Antibody Fv variants against ribonuclease VapC

The target is ribonuclease VapC: MYMLDTNICIYIIKNKPASVRAKFEQMQIGDVAMSMITFGELEYGALRSQNAIRQLQIIDDLSRYIPVLAMQQEVAKTYAEIRADLTSKGTPIGNNDLWIAAHARTIGATLVSNNTKEFVRVDGLKLENWV

The starting Fv, numbered sequentially along each chain: VH: QVQLVQSGAEVKKPGSSVKVSCKASGYTVSDAETHWVRQAPGQGLEWIGYIFPYNDITEYNQKFKDKATITADESTNTAYMELSSLRSEDTAVYYCARKILLIFYWGQGTLVTVSS VL: DIQMTQSPSTLSASVGDRVTITCSASSSVYYLHWYQQKPGKAPKLLIYTVSYLQSGVPARFSGSGSGTEFTLTISSLQPDDFATYYCHQFNPKSATFGQGTKVEVK

This is the structural model for those sequences.
Amino acid sequence: MYMLDTNICIYIIKNKPASVRAKFEQMQIGDVAMSMITFGELEYGALRSQNAIRQLQIIDDLSRYIPVLAMQQEVAKTYAEIRADLTSKGTPIGNNDLWIAAHARTIGATLVSNNTKEFVRVDGLKLENWV
Amino acid sequence: QVQLVQSGAEVKKPGSSVKVSCKASGYTVSDAETHWVRQAPGQGLEWIGYIFPYNDITEYNQKFKDKATITADESTNTAYMELSSLRSEDTAVYYCARKILLIFYWGQGTLVTVSS
Amino acid sequence: DIQMTQSPSTLSASVGDRVTITCSASSSVYYLHWYQQKPGKAPKLLIYTVSYLQSGVPARFSGSGSGTEFTLTISSLQPDDFATYYCHQFNPKSATFGQGTKVEVK
């Protein structure tokens, strides 16, 4: 299973770069998912846009093909472990990225992101870049 | 690569039926919406309906609700549309189109001619 | 059902012209796409969701609009652009195409 981060989802919607969307279109449903954190970020971006109604509808259509996964309590334990480790190393990452990484690692998913420089810092996280 | 290949042209008598196929390659037919659209000679495009097998959804234009039956077969990776009680005004090119996340990809079309 | 009306029905133009085609909906639409169709061929998607350019479509094509009024623009018409253009609205329950706009050589 692949977990797509917020930027990868945006690239798919906009078909830019086309290589990311092309790879998504070859996947079966159940091969890809997004964290509820990613869904929240997409919803926030839509509410901030000049055409919120249309953007929210696009996100709803996206969720028919990229299921939104809720987080179990175990994700919070993984979040705490990752945060403590990165803090001790002096290499923190953004808070929402921390939650997304924790979610992916907890469920054994491969995280797909273009922000590999930060996510590579997370031990035990499977990581790909589709760009 | 993603392709949709439709069955060949059909010539039918009024009152008969026809089943047009749309074979998917490069993706699984169950994981996308398959839409059907017709275009009568010299006319515009008219939406018939779609199937989305993963969610067990089939939707029809009300005009075609009692005329068309849309199905999919996962074992052959093929979608189908059957038209019943054919009349001369059903003469058209029938297209299948894959929709995934906002974007439609079209088959080459199948000419169905209904004449006595 | 949402009715889609295109204007003009036919447009005569020369290579290099700026071409504008409009599409009017009877009520607000969720998604609006633009297609190009040449005789004997399936429709080709140009613009999806009002303004996003499909992969492989030249940058001279653009879309705009909101609510019930939408526009397809060809900034500098090329010989390959003589075709019929359709707008297309859809939602989970239905879809409607405009009647088409034929762009032909002046």

All structures and outcomes described here are computational predictions of the binding interface, not measurements.

Candidate 1. After heavy-chain F52I, the predicted affinity for the target is far lower. In the starting design, this CDR-H2 phenylalanine lies against target I29, R64 and Y65, spanning a loop and a helix. The isoleucine variant cannot be placed reliably on the target, so its contacts are unknown. A smaller, branched side chain probably cannot cover the surface that the flat ring does.

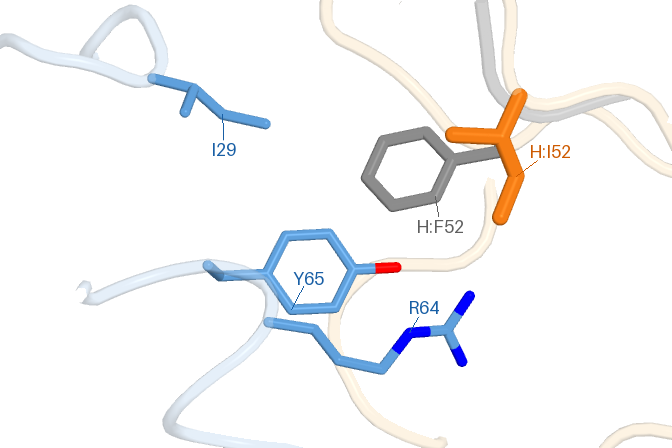
Heavy-chain F52I laid onto the earlier design's pose, with the old side chain gray, the new one orange and target I29, R64 and Y65 blue. Here and below, any dashes link polar atoms that lie close in one sampled model; the text follows the consensus of the predictions, so the two can differ.

Candidate 2. Once light-chain S51D is made, the modelled interaction with the target is strengthened. The CDR-L2 serine has no lasting partner, whereas the aspartate forms a salt bridge with target R54, on a helix. Nearby, light-chain T49 trades packing against that arginine for a backbone hydrogen bond to it. Pairing the positive charge likely explains the gain, and this candidate becomes the running best.

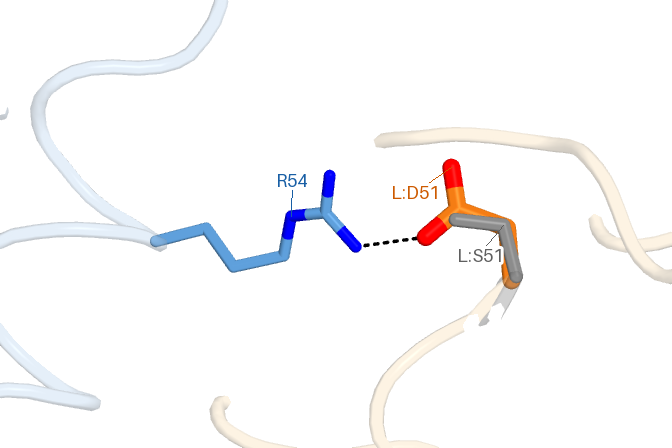
Light-chain S51D beside target R54.

Candidate 3. Against the target, heavy-chain D31S/L102I makes for a far worse predicted binder. In CDR-H1, the serine keeps the packing against target Q28 and I29 and hydrogen-bonds to the latter's backbone. In CDR-H3, the leucine rests on target I58 and makes a backbone hydrogen bond to target D61, while the isoleucine only grazes D61. The same loop loses its salt bridge to target D61 and its backbone bonds to target R21. Branching close to the backbone may unsettle the loop, though neither swap is tested alone.

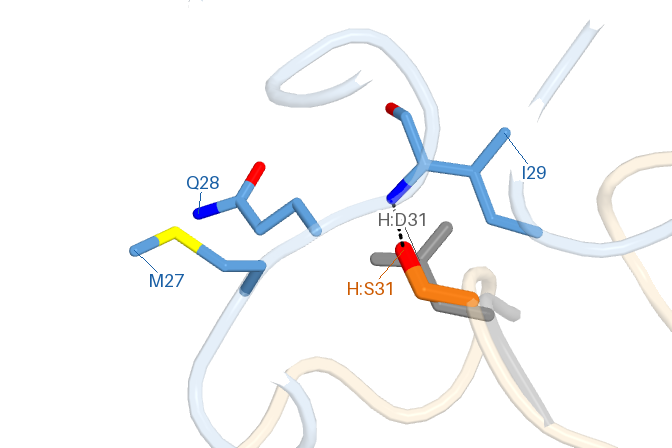
Heavy-chain D31S with target M27, Q28 and I29.

Candidate 4. After heavy-chain F52E, the computed affinity is far lower than that of the running best. No dependable binding geometry emerges for the variant. Target R64 could in principle pair with a glutamate, but the ring being replaced also covers target I29 and Y65, which suggests that this patch needs broad nonpolar contact more than a complementary charge.

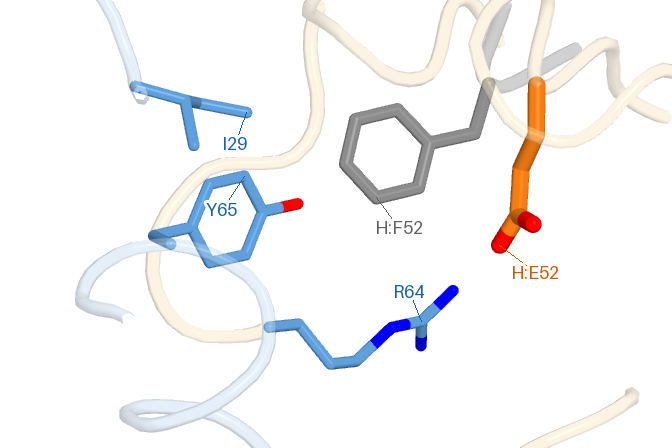
Heavy-chain F52E laid onto the earlier design's pose, with target I29, R64 and Y65.

Candidate 5. Once heavy-chain F52Y/L101T is made, the predicted interaction is severely undermined. In the running best, the CDR-H3 leucine sits among target R21, F24, D61 and L62. Threonine is shorter and more polar, while tyrosine adds a hydroxyl to the ring that meets target I29, R64 and Y65. Either could disturb nonpolar packing, but the modelled complex is too uncertain to show new contacts, and the two effects cannot be separated.

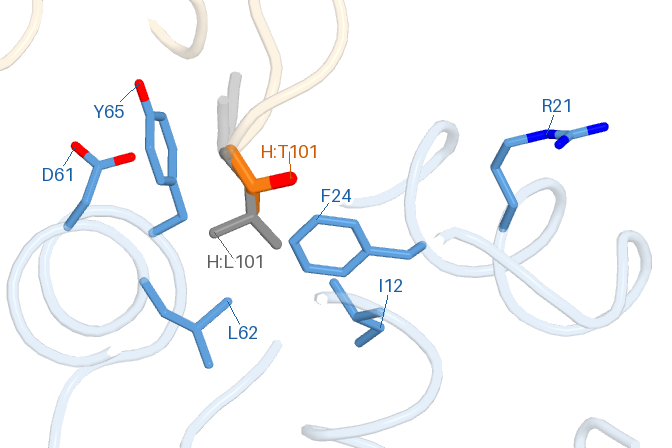
Heavy-chain L101T with target I12, R21, F24, D61, L62 and Y65.

Candidate 6. Against the target, heavy-chain E33D makes for a binder of about the same predicted strength. The shorter CDR-H1 acid keeps the salt bridge with target R64 and the hydrogen bond to target Y65, and no longer sits close to the like charge of target D61. That relief brings no clear benefit. Either acid appears to serve, and the running best keeps its glutamate.

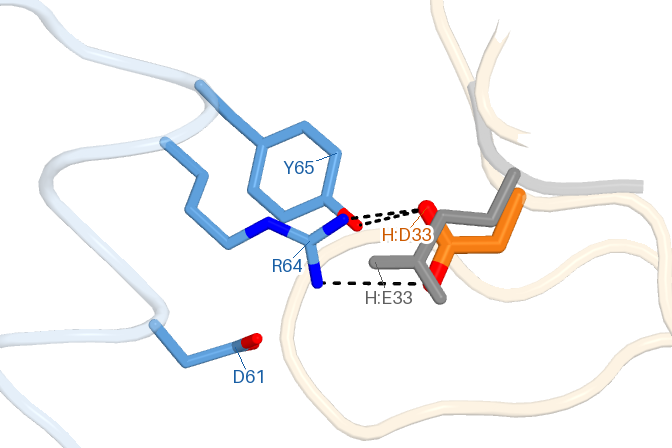
Heavy-chain E33D with target D61, R64 and Y65.

Candidate 7. After heavy-chain D31S/K99R, the predicted affinity is far higher. The serine again keeps the packing against target Q28 and I29 and bonds to the I29 backbone. Like the lysine before it, the CDR-H3 arginine pairs with target D61, lies near the positive target R64 and makes a backbone hydrogen bond to target Y65. Elsewhere, heavy-chain T28 and L101 gain packing against target Q28 and I13 respectively, while some contacts to target E25 disappear.

Arginine's broad charged group may engage the acid better, but these modest shifts do not fully explain so large a gain, and neither swap can be credited alone. Both are carried into the new running best.

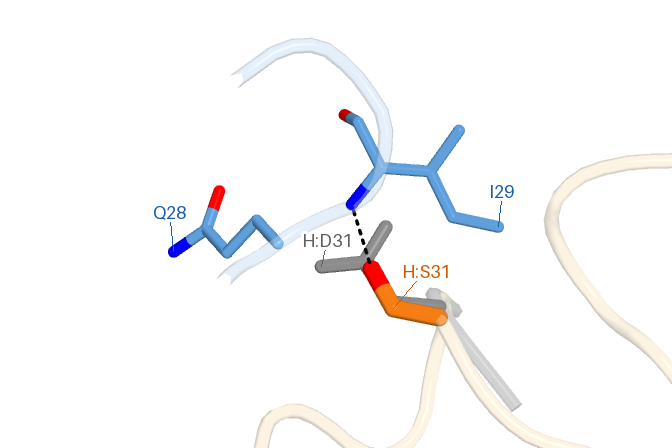
Heavy-chain D31S with target Q28 and I29.

Candidate 8. Once heavy-chain Y54V is made, the modelled interaction is undermined. Both side chains touch target I29 from CDR-H2, but with valine present, the neighbouring heavy-chain F52 loses its own contact with that residue. Heavy-chain L102 also loses its backbone bond to target D61, and regained contacts with target E25 do not compensate. The larger tyrosine may help seat the adjacent phenylalanine against the target loop.

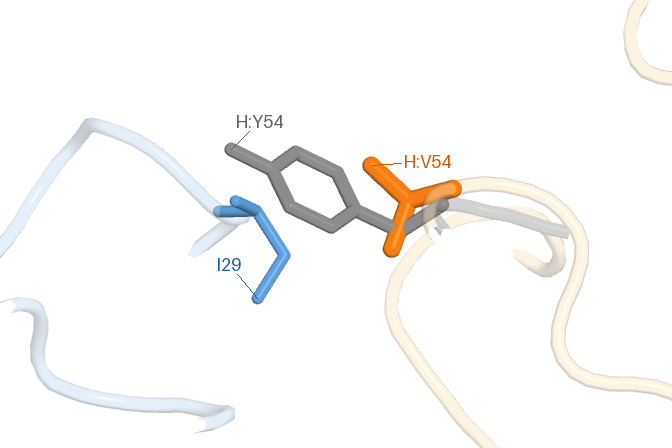
Heavy-chain Y54V beside target I29.

Candidate 9. Against the target, light-chain Y31L/Y48V makes for a worse predicted binder. Light-chain Y31, in CDR-L1, hydrogen-bonds to the backbone of target Q57 and lies against Q57 and I58; leucine retains only the Q57 packing. Light-chain Y48, in the framework, bonds to the backbone of target I13, K14 and N15, whereas valine finds no consistent partner. Both swaps remove a ring that holds a hydroxyl out toward the target backbone, a plausible cost, although the share of each is unknown.

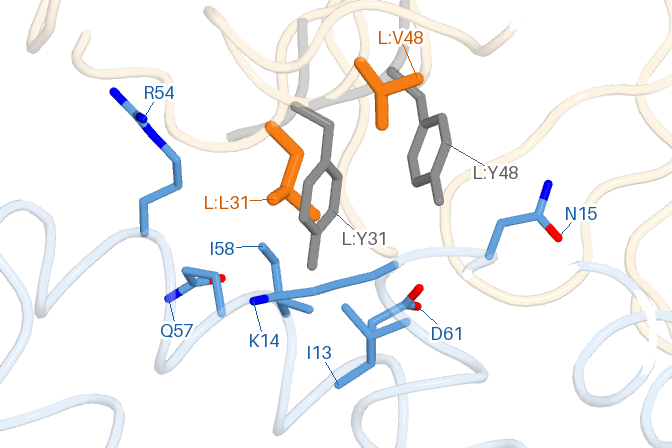
Light-chain Y31L/Y48V with target I13, K14, N15, R54, Q57, I58 and D61.

Candidate 10. After heavy-chain S31W, the computed affinity is lower. Tryptophan extends the serine's packing from target Q28 and I29 to M27 and Y65, and bonds to the target backbone at M27 instead of I29. However, heavy-chain F52 loses contact with target I29 and Y65, as does heavy-chain T28 with target Q28. The bulky ring seems to win its contacts by displacing neighbours that already use this surface.

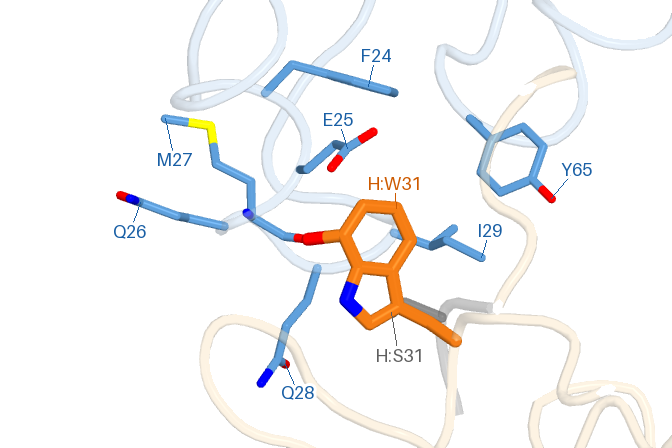
Heavy-chain S31W with target F24 through I29 and Y65.

Candidate 11. Once light-chain Q54E is made, the predicted interaction is greatly undermined. This CDR-L2 position exchanges a hydrogen bond to target N15 for a salt bridge with target R21. Meanwhile, heavy-chain I100 loses its backbone bond to that arginine and its packing against target Y65, and heavy-chain R98 loses its salt bridge to target E25. The new acid may draw the target arginine away from CDR-H3, costing more than the charge pair provides.

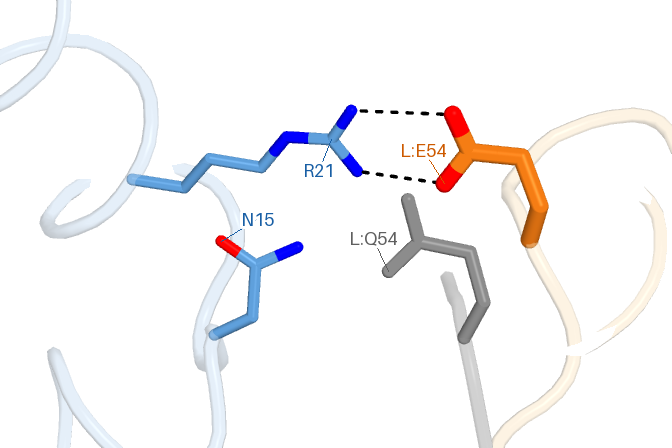
Light-chain Q54E with target N15 and R21.

Candidate 12. Against the target, heavy-chain F52V makes for a binder that is expected to be worse. Valine holds none of the phenylalanine's contacts with target I29, R64 and Y65. Heavy-chain S31 also loses its bond to the target I29 backbone, and heavy-chain R98 its salt bridge with target E25. As with isoleucine, a small branched side chain appears unable to stand in for the ring.

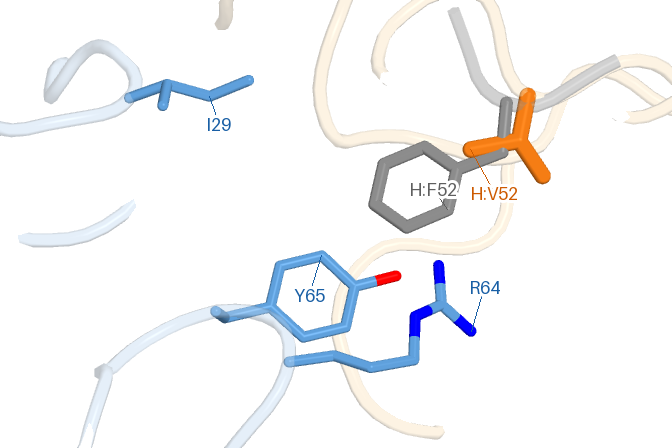
Heavy-chain F52V with target I29, R64 and Y65.

Candidate 13. After heavy-chain N55Y, the predicted affinity is higher. The CDR-H2 asparagine scarcely reaches target R64, whereas tyrosine lies against it and hydrogen-bonds to its backbone. An aromatic ring suits arginine's long, flat-ended side chain, and the gain probably comes from adding these contacts while the rest of the interface stays intact. The swap joins the running best.

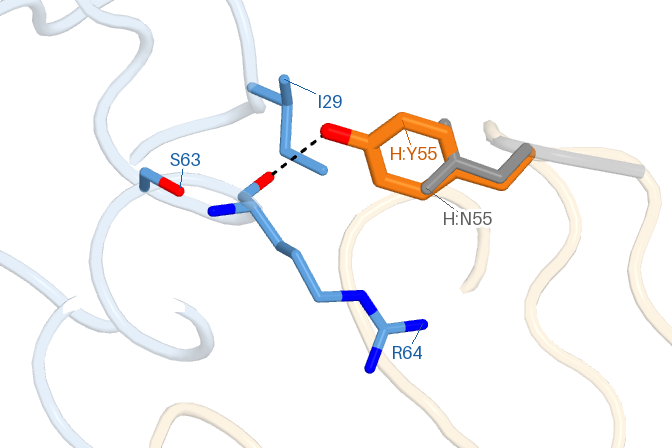
Heavy-chain N55Y with target I29, S63 and R64.

Candidate 14. Once heavy-chain I57T is made, the modelled interaction is preserved much as in the running best. The CDR-H2 isoleucine only brushes target R64, and threonine makes no stable contact. That arginine loses its salt bridge with heavy-chain E33 but is also no longer close to the like charge of heavy-chain R99, so the two changes may offset each other. The swap is not kept.

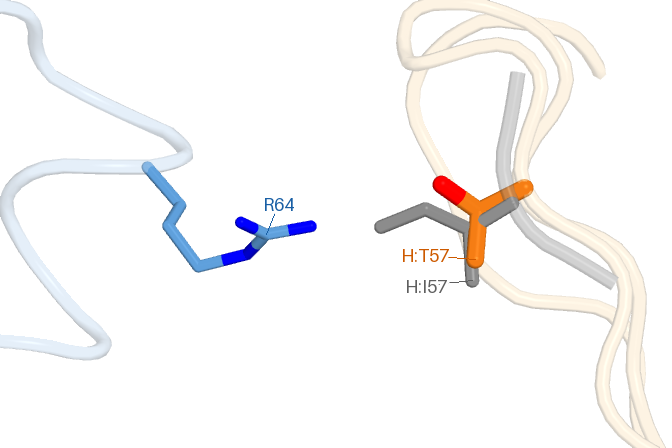
Heavy-chain I57T beside target R64.

Candidate 15. Against the target, heavy-chain G26H makes for an essentially unchanged predicted binder. Glycine and histidine alike make only glancing contact with target E25 and Q26. This CDR-H1 position seems too peripheral for the added side chain to matter, and the glycine stays.

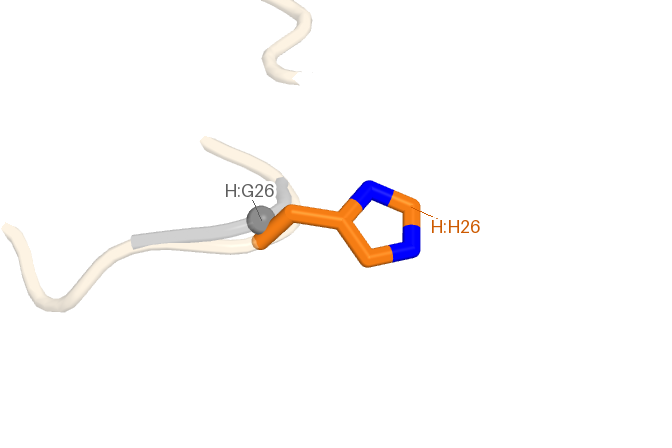
Heavy-chain G26H, with no target residue near enough to be drawn.

Candidate 16. After light-chain T49Y, the computed affinity is lower. The CDR-L2 threonine hydrogen-bonds to target R54 and touches target I58. Tyrosine still engages both, adding packing against R54 and a hydrogen bond to target Q57. Around it, however, light-chain Y31, V50 and Y52 lose their packing against target Q57, R54 and K14 respectively. The larger side chain probably crowds a well-filled region, and the threonine is retained.

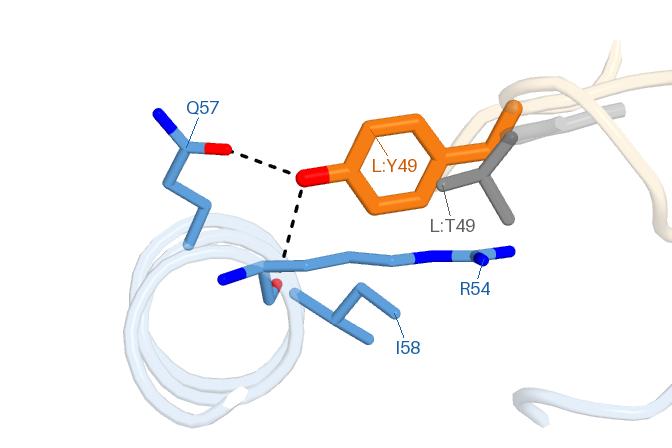
Light-chain T49Y with target R54, Q57 and I58.

Candidate 17. Once light-chain V50A is made, the predicted interaction is preserved at about the level of the running best. The CDR-L2 valine leans on target R54, which alanine hardly reaches. This packing appears to contribute little, perhaps because polar contacts from light-chain T49 and D51 already hold the arginine. The swap is not carried forward.

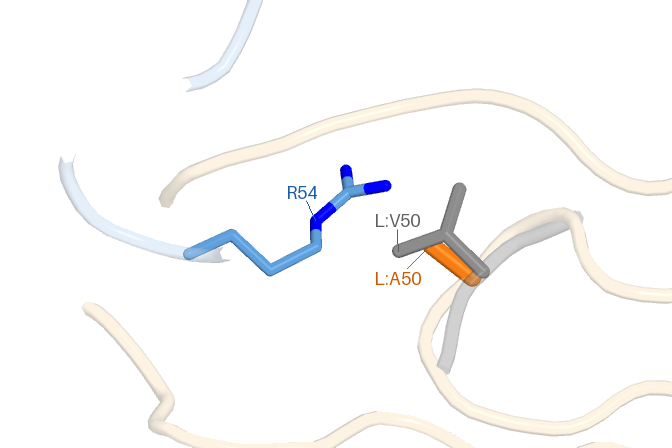
Light-chain V50A beside target R54.

The best design overall is candidate 13, which combines light-chain S51D with heavy-chain D31S/N55Y/K99R. It is predicted to bind far better than the starting design, and its interface is modelled with confidence.

Its sequence is: VH: QVQLVQSGAEVKKPGSSVKVSCKASGYTVSSAETHWVRQAPGQGLEWIGYIFPYYDITEYNQKFKDKATITADESTNTAYMELSSLRSEDTAVYYCARRILLIFYWGQGTLVTVSS VL: DIQMTQSPSTLSASVGDRVTITCSASSSVYYLHWYQQKPGKAPKLLIYTVDYLQSGVPARFSGSGSGTEFTLTISSLQPDDFATYYCHQFNPKSATFGQGTKVEVK

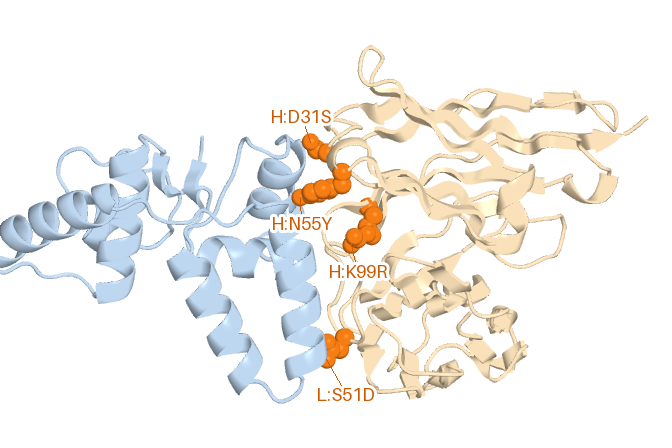
The whole final complex, with the target pale blue, the binder pale orange and side chains that differ from the start as orange spheres.

On the heavy chain, the predictions favor aromatic cover for the patch formed by target I29, R64 and Y65: phenylalanine at position 52, where every replacement tried fares worse, and tyrosines at 54 and 55. They also favor serine at 31 together with arginine at 99, which pairs with target D61, and accept either acid at 33 opposite target R64. Heavy-chain I100, L101 and L102 supply nonpolar packing on the target helices and backbone bonds to target R21 and D61. The two leucines seem best kept, although each is changed only alongside another swap.

On the light chain, the predictions favor aspartate at 51 and a compact threonine at 49 facing target R54, tyrosines at 31 and 48 that reach the target backbone, and neutral glutamine at 54 beside target N15. Light-chain position 50 and heavy-chain positions 26 and 57 tolerate the swaps tried.

The changes to avoid are shrinking the contact aromatics, adding large rings at heavy-chain 31 or light-chain 49, and placing glutamate at light-chain 54. In these models, a new ring or charge pays off where it engages the target from a previously idle position, and tends to cost affinity where it takes contacts away from its neighbours.